Client: The target is a CBS domain-containing protein from Gammaproteobacteria.

Target sequence: MKISQMMQRKLITLDMDDTLANAKKLFEQHNMHHILINNKSTLAGVITDRDLWQNLSPTVGTRNETPQDSFILNKKVHLIMARDLITATEEVSLTDAILLFHDHKISCLPVVNENQQAVGIITWRDIIKVIAVQYRRKTNDNLTTHSDSQKVINTDNHDDIDNK

Starting minibinder: SEKAAIRLVKLLYSLLKDNGASEKEMEYTYDTLALILKAVPALEDYAKELEKDPEGFMEWLMQQ

Here is the predicted structure of the unmutated complex.
């Protein structure tokens, strides 16, 4: 299986000059943990919800919000984003992607094209979900037949589920 | 294969530990590891031990 078959293609991004307030709004609007940061058309960095909250006080977004909170919210995302990224290309296998997560201790893996433009993203949560779906499908296939039935290889591969 | 399943289980467990998973994410991941082991008949006893004590079994397996 190649990561291009499982990656999130609808990216939620910011530009380097966008603010922490912009990032906060996106994290609140979407159930996600990573925002890709672009410099014009190329991938420049990543910011996580954890990184954001480490830079904000508990009073942000409450009735007790201070002028200091407003100042921090106006800071640009490139001031706190991670820049030293481990990335993959679309041709990378799922197994090699798992090794990249393990070897580099990363929480997300941006997928880039030849022009260093982000075309997708994979999280460790996405990897676990894909593997779980594959193994649940195998279990359900077993439940439809009794013990002595030889399992013919499942022919549900019209749509490219690689079951090697 | 037995070796491939064990290798995959170990790698996914490492991802879990490295990323500070929540309790629900840990439970989901342990359920997934059990499914991987159950897919190989020779590893059914490993799957049973994992279900009894997920963290204890995985720490043992990582030492093998």
């Amino acid at each position: 299986m190649k990561i291009s078959q499982m990656m999130q293609r609808k990216l939620i991004t910011l530009d380097m000059d966008d603010t922490l307030a912009n990032a906060k709004k996106l994290f609140e609007q979407h159930n996600m943990h990573h925002i890709l940061i672009n410099n014009k058309s190329t991938l420049a960095g990543v910011i996580t919800d954890r990184d954001l909250w480490q830079n904000l006080s508990p009073t942000v977004g409450t009735r007790n919000e201070t002028p200091q909170d407003s100042f921090i919210l106006n800071k640009k995302v490139h001031l706190i984003m991670a820049r030293d990224l481990i990335t993959a290309t679309e041709e990378v296998s799922l197994t090699d992607a798992i090794l990249l997560f393990h070897d580099h201790k990363i929480s997300c893996l941006p997928v880039v094209n030849e022009n260093q433009q982000a075309v997708g993203i994979i999280t460790w949560r996405d990897i676990i979900k894909v593997i779980a779906v594959q193994y649940r499908r195998k279990t359900n296939d077993n439940l439809t037949t009794h013990s002595d039935s030889q399992k013919v290889i499942n022919t549900d591969n019209h749509d490219d589920i690689d079951n090697k | 294969s037995e070796k491939a399943a064990i290798r995959l289980v170990k790698l996914l467990y490492s991802l879990l530990k490295d990323n500070g998973a929540s309790e629900k994410e840990m439970e989901y991941t342990y359920d997934t590891l059990a499914l991987i082991l159950k897919a190989v008949p020779a590893l059914e006893d490993y799957a049973k031990e994992l279900e009894k004590d997920p963290e204890g079994f995985m720490e043992w397996l990582m030492q093998q």

Consultant: All structures and binding effects discussed here are computed predictions, not measurements.

Client: What does T to D at binder position 29 do?

Consultant: It is predicted to be very damaging. T29, on the binder's second helix, grazes the target's W124 and I128, and the mutant has no reliable docking arrangement. A charge beside these nonpolar groups is probably costly.

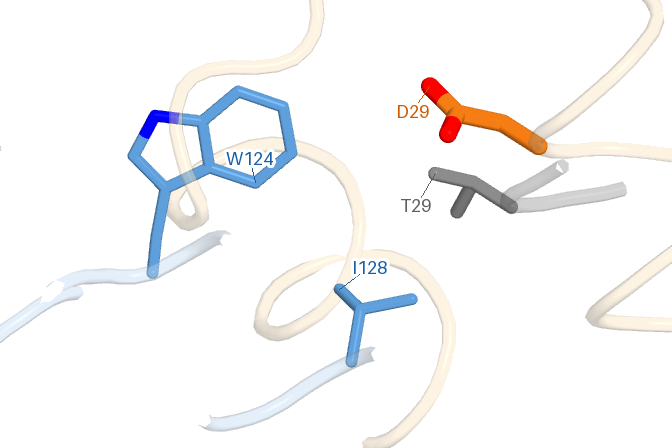
T to D at position 29, with the old side chain gray, the new one orange, and target residues W124 and I128 blue. Each close-up shows one of several predicted models, with close polar atoms joined by dashes; the text goes by what most predictions agree on, which may be fewer bonds.

Client: And E to L at position 25?

Consultant: Predicted binding is much weaker. E25, on the same helix, rests against target W124 and R125 and forms a salt bridge with the arginine. Leucine cannot pair with that charge, which may be why no convincing complex emerges.

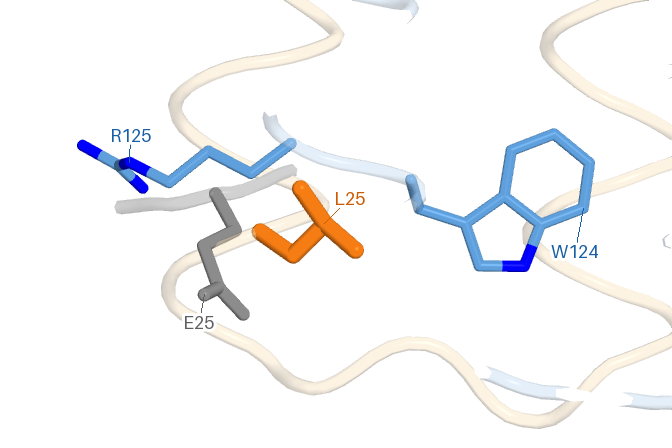
E to L at position 25, beside target W124 and R125.

Client: What about A to M at position 39?

Consultant: This mutant scores far below the parent sequence. A39, late in the second helix, lies against target Y135. With methionine the binder's placement becomes uncertain, perhaps because the long side chain lacks room.

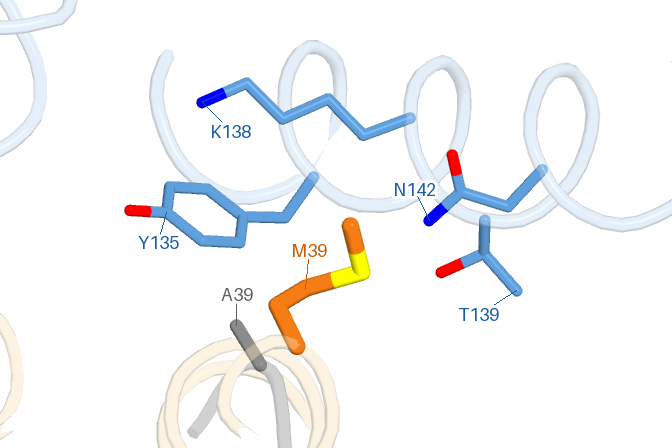
A to M at position 39, with target Y135, K138, T139 and N142.

Client: How does L to F at position 12 fare?

Consultant: It underperforms badly in silico. From the first helix, L12 nestles against target I128 and I131. The mutant finds no dependable fit, so shape likely matters here as well as hydrophobicity.

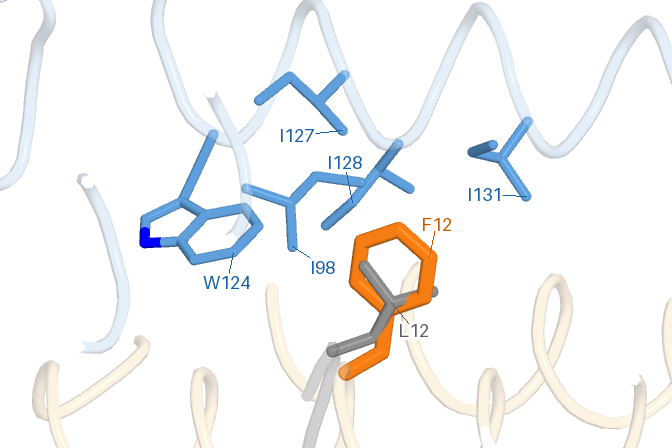
L to F at position 12, among target I98, W124, I127, I128 and I131.

Client: And N to S at position 19?

Consultant: The swap is predicted to weaken binding greatly. N19, at the end of the first helix, leans on target W124. The mutant cannot be placed with confidence, and serine may be too short to preserve that contact.

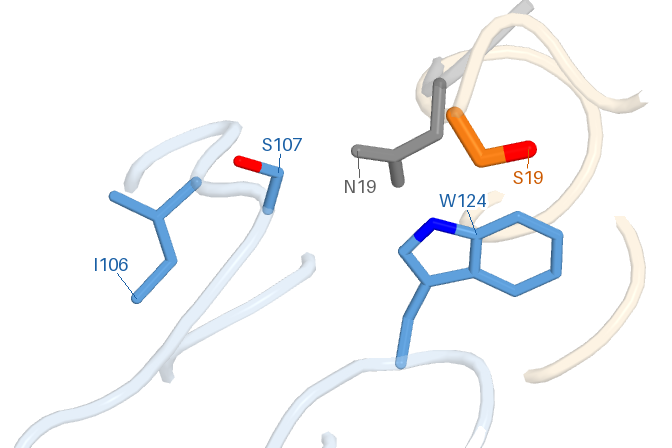
N to S at position 19, near target I106, S107 and W124.

Client: What happens with L to R at position 8?

Consultant: It scores below the parent sequence. L8, in the first helix, only brushes target I98, I131 and Y135. Arginine hydrogen-bonds to target T95, but binder L12 loses its packing on target I128. The new bond apparently does not repay disturbing a nonpolar patch.

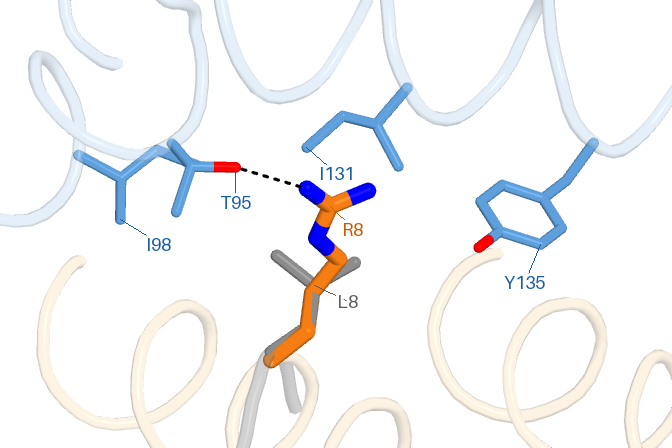
L to R at position 8, with target T95, I98, I131 and Y135.

Client: And T to W at position 32?

Consultant: Predicted binding is far weaker. T32 sits midway along the second helix, against target I131 and A132. No trustworthy complex results with tryptophan, whose bulk plausibly holds the helices apart.

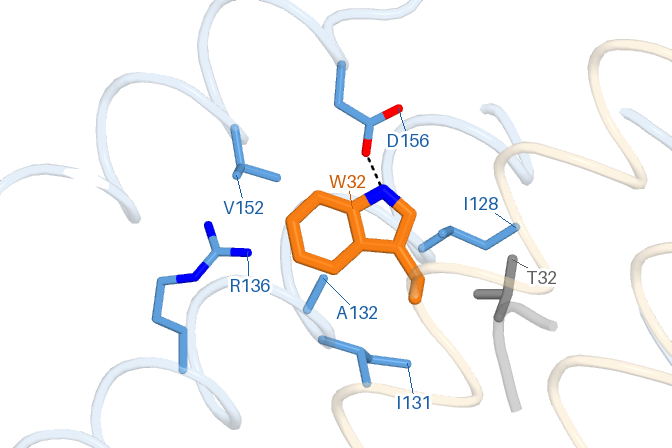
T to W at position 32, with target residues including I128, I131 and A132.

Client: How about I to H at position 36?

Consultant: That is predicted to be severely damaging. I36, a turn further along, meets target I131 and Y135. The mutant's binding mode is unresolved, and a polar ring probably suits this greasy surface poorly.

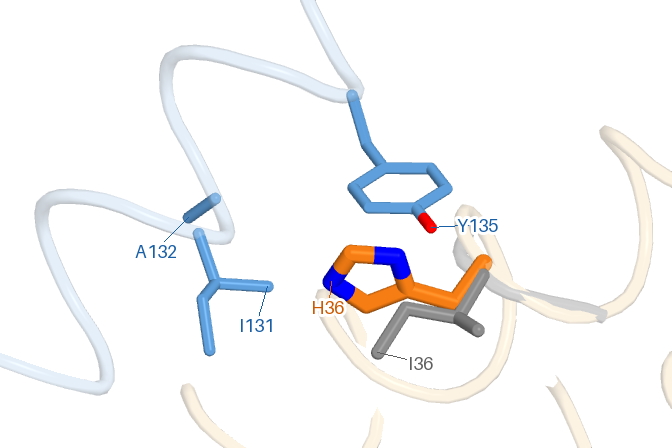
I to H at position 36, beside target I131, A132 and Y135.

Client: What does L to P at position 8 give?

Consultant: A mutant that scores far below the parent sequence. Leucine's light contacts with target I98, I131 and Y135 give way to an uncertain arrangement. Proline lacks a backbone amide hydrogen and likely distorts the first helix.

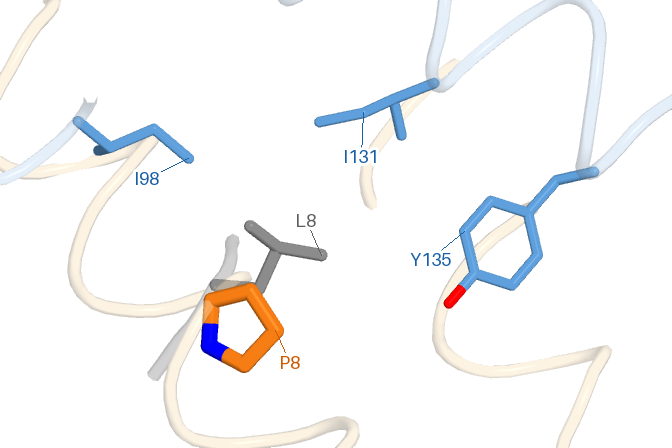
L to P at position 8, near target I98, I131 and Y135.

Client: And I to K at position 36?

Consultant: It underperforms heavily in silico. Isoleucine's packing on target I131 and Y135 has no credible replacement. Together with histidine, lysine suggests that this position needs a nonpolar side chain.

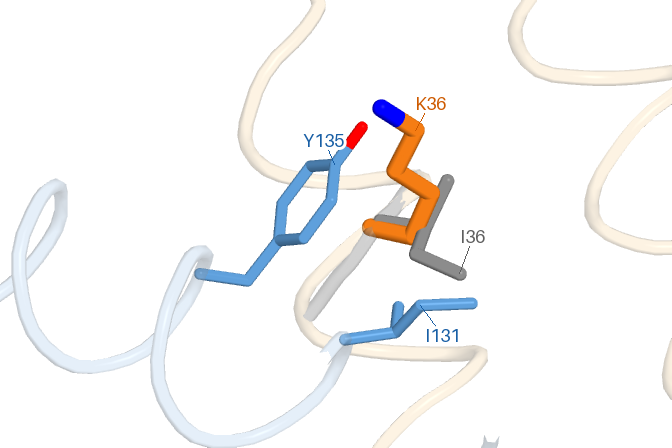
I to K at position 36, beside target I131 and Y135.

Client: What about D to Q at position 18?

Consultant: This swap is predicted to strengthen binding greatly. D18, in the first helix, forms a salt bridge with target K105. Glutamine instead lies along K105 and hydrogen-bonds to the backbone of target F101, while binder L16 gains contact with target W124. Its extra reach and ability to donate a hydrogen bond may outweigh the lost charge pair. The mutant becomes the parent sequence.

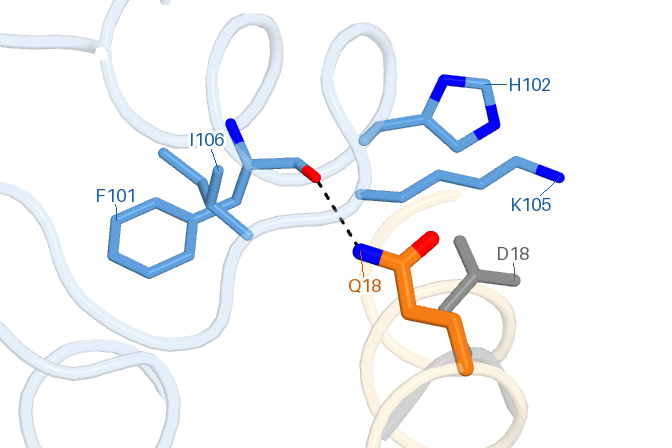
D to Q at position 18, with target F101, H102, K105 and I106.

Client: How does Y to W at position 28 compare?

Consultant: It is predicted to be tolerated, with no real gain. Y28, on the second helix, covers target I128, K129, A132 and R136, hydrogen-bonding to the last. Tryptophan covers R125, I128 and K129, seemingly an even trade. Tyrosine stays.

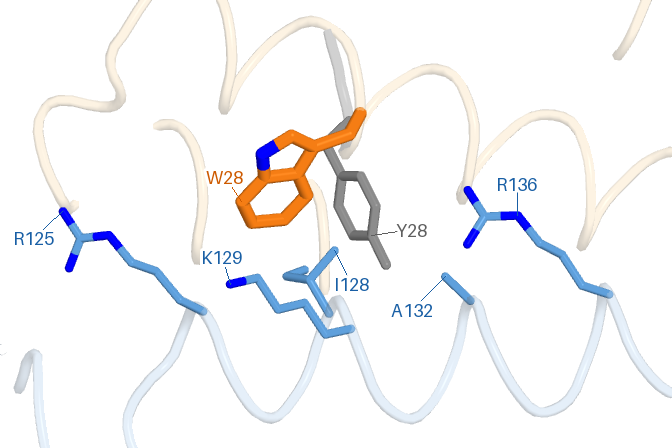
Y to W at position 28, with target R125, I128, K129, A132 and R136.

Client: And L to D at position 35?

Consultant: Predicted binding is weaker. L35, on the second helix, presses on target Y135 and R136, which aspartate hardly reaches. Binder L16 also loses target W124, and binder Y28 its hydrogen bond to R136. Even near an arginine, nonpolar packing seems worth more than a negative charge.

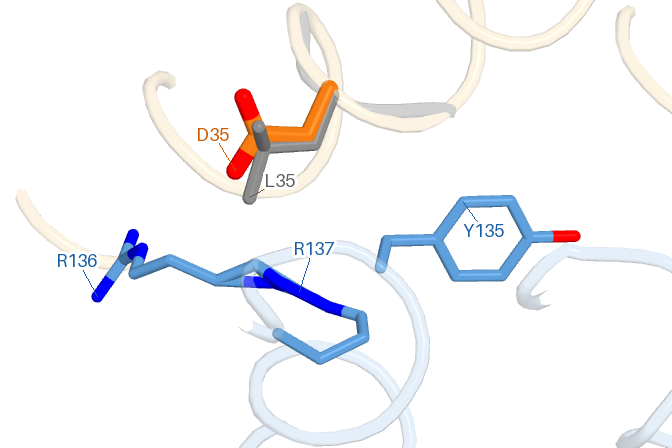
L to D at position 35, near target Y135, R136 and R137.

Client: What does L to A at position 16 do?

Consultant: It outperforms the parent sequence in silico and is carried forward. Either residue contacts target W124 from the first helix, while binder L11 and L12 lose their respective contacts with target L99 and I128. The contacts do not explain this gain.

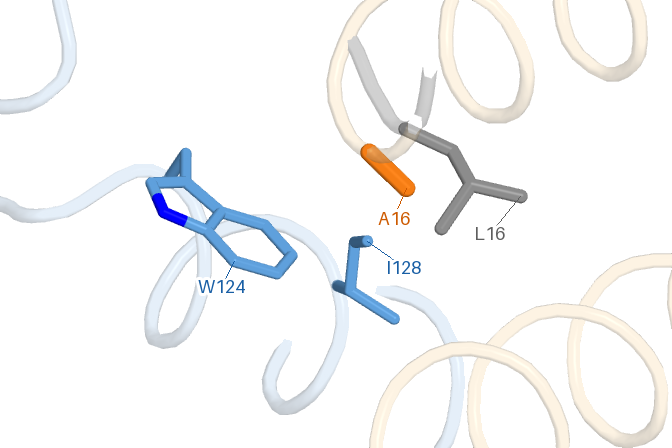
L to A at position 16, beside target W124 and I128.

Client: And Y to E at position 28?

Consultant: The mutant scores about level with the parent sequence, so it is not kept. Tyrosine here contacts target I128, K129, A132 and I161, whereas glutamate just skims I128, and binder T29 loses its packing there. Gains elsewhere may compensate: binder L8, L11 and L12 pick up target I161, L99 and I128, respectively.

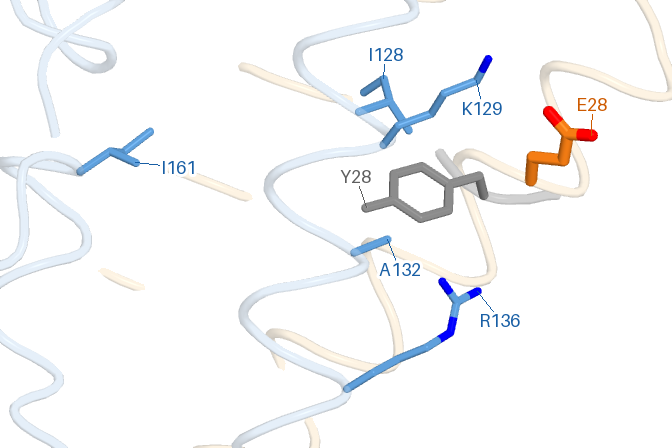
Y to E at position 28, with target I128, K129, A132, R136 and I161.

Client: How about L to I at position 15?

Consultant: That is predicted to be advantageous. L15, in the first helix, touches target F101, W124 and I127; isoleucine trades I127 for I98 and H102. Binder L11 and L12 regain target L99 and I128, and binder N19 adds a hydrogen bond to the backbone of target I106, though binder T29 loses I128. Branching nearer the backbone may seat the helix better. This swap joins the parent sequence.

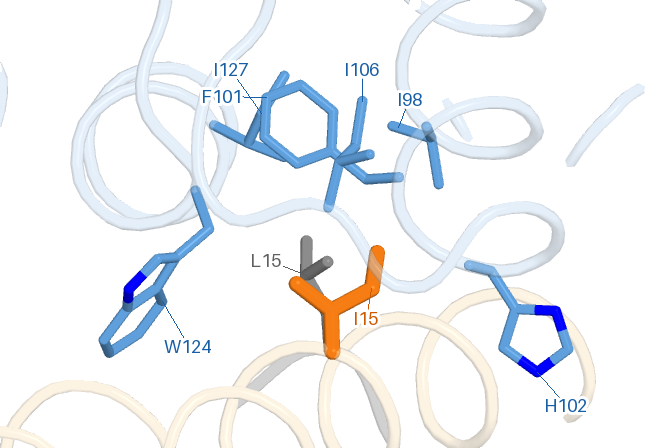
L to I at position 15, among target I98, F101, H102, I106, W124 and I127.

Client: And A to V at position 39?

Consultant: Predicted binding is essentially unchanged. Valine keeps alanine's contact with target Y135 and adds K138. There appears to be room for a compact residue, though not for methionine. Alanine remains.

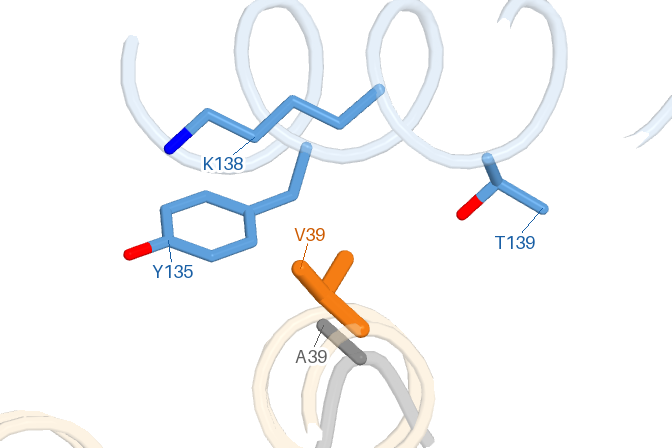
A to V at position 39, near target Y135, K138 and T139.

Client: What happens with N to F at position 19?

Consultant: It scores far below the parent sequence. Asparagine contacts target S107 and W124 and bonds to the I106 backbone. Phenylalanine touches these and K105 but cannot make that hydrogen bond, and binder L35 loses target A132. Since serine also fares poorly, both the amide's length and its polarity probably matter.

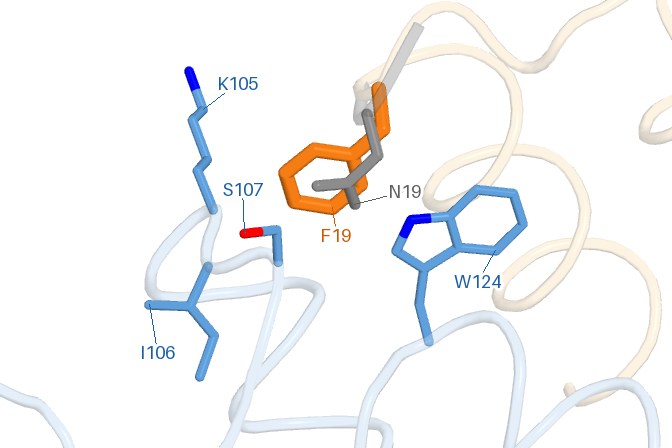
N to F at position 19, with target K105, I106, S107 and W124.

Client: Which design ranks highest overall?

Consultant: The one combining D to Q at position 18, L to A at position 16 and L to I at position 15. It scores far above the start, with a confidently predicted interface.

Its sequence: SEKAAIRLVKLLYSIAKQNGASEKEMEYTYDTLALILKAVPALEDYAKELEKDPEGFMEWLMQQ

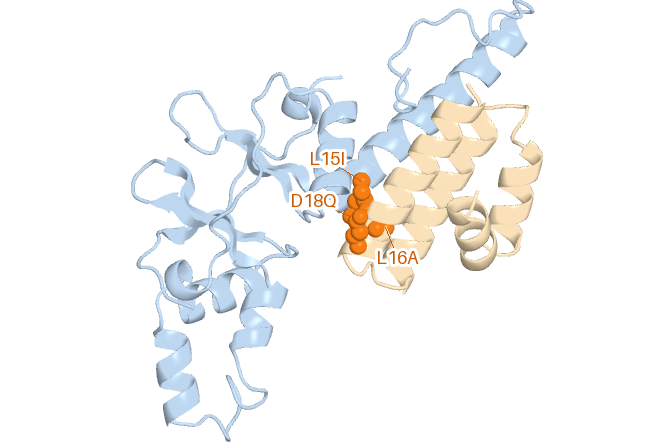
The final complex, with the target pale blue, the binder pale orange and the side chains that differ from the start as orange spheres.

Client: So what does this target want from a binder?

Consultant: The predictions favor closely fitted, mostly nonpolar side chains over the target's I98, F101, W124, I128, I131 and Y135. On the binder, that means leucine at 12 and 35, isoleucine at 15 and 36, and compact residues at 16, 32 and 39. Around them, they favor glutamine at 18 beside target K105, asparagine at 19 for the target's backbone, and glutamate at 25 for target R125. Position 28 is permissive.

They argue against charge at 8, 29, 35 or 36, histidine at 36, proline at 8, bulky replacements at 12, 32 or 39, and giving up the amide at 19 or the acid at 25.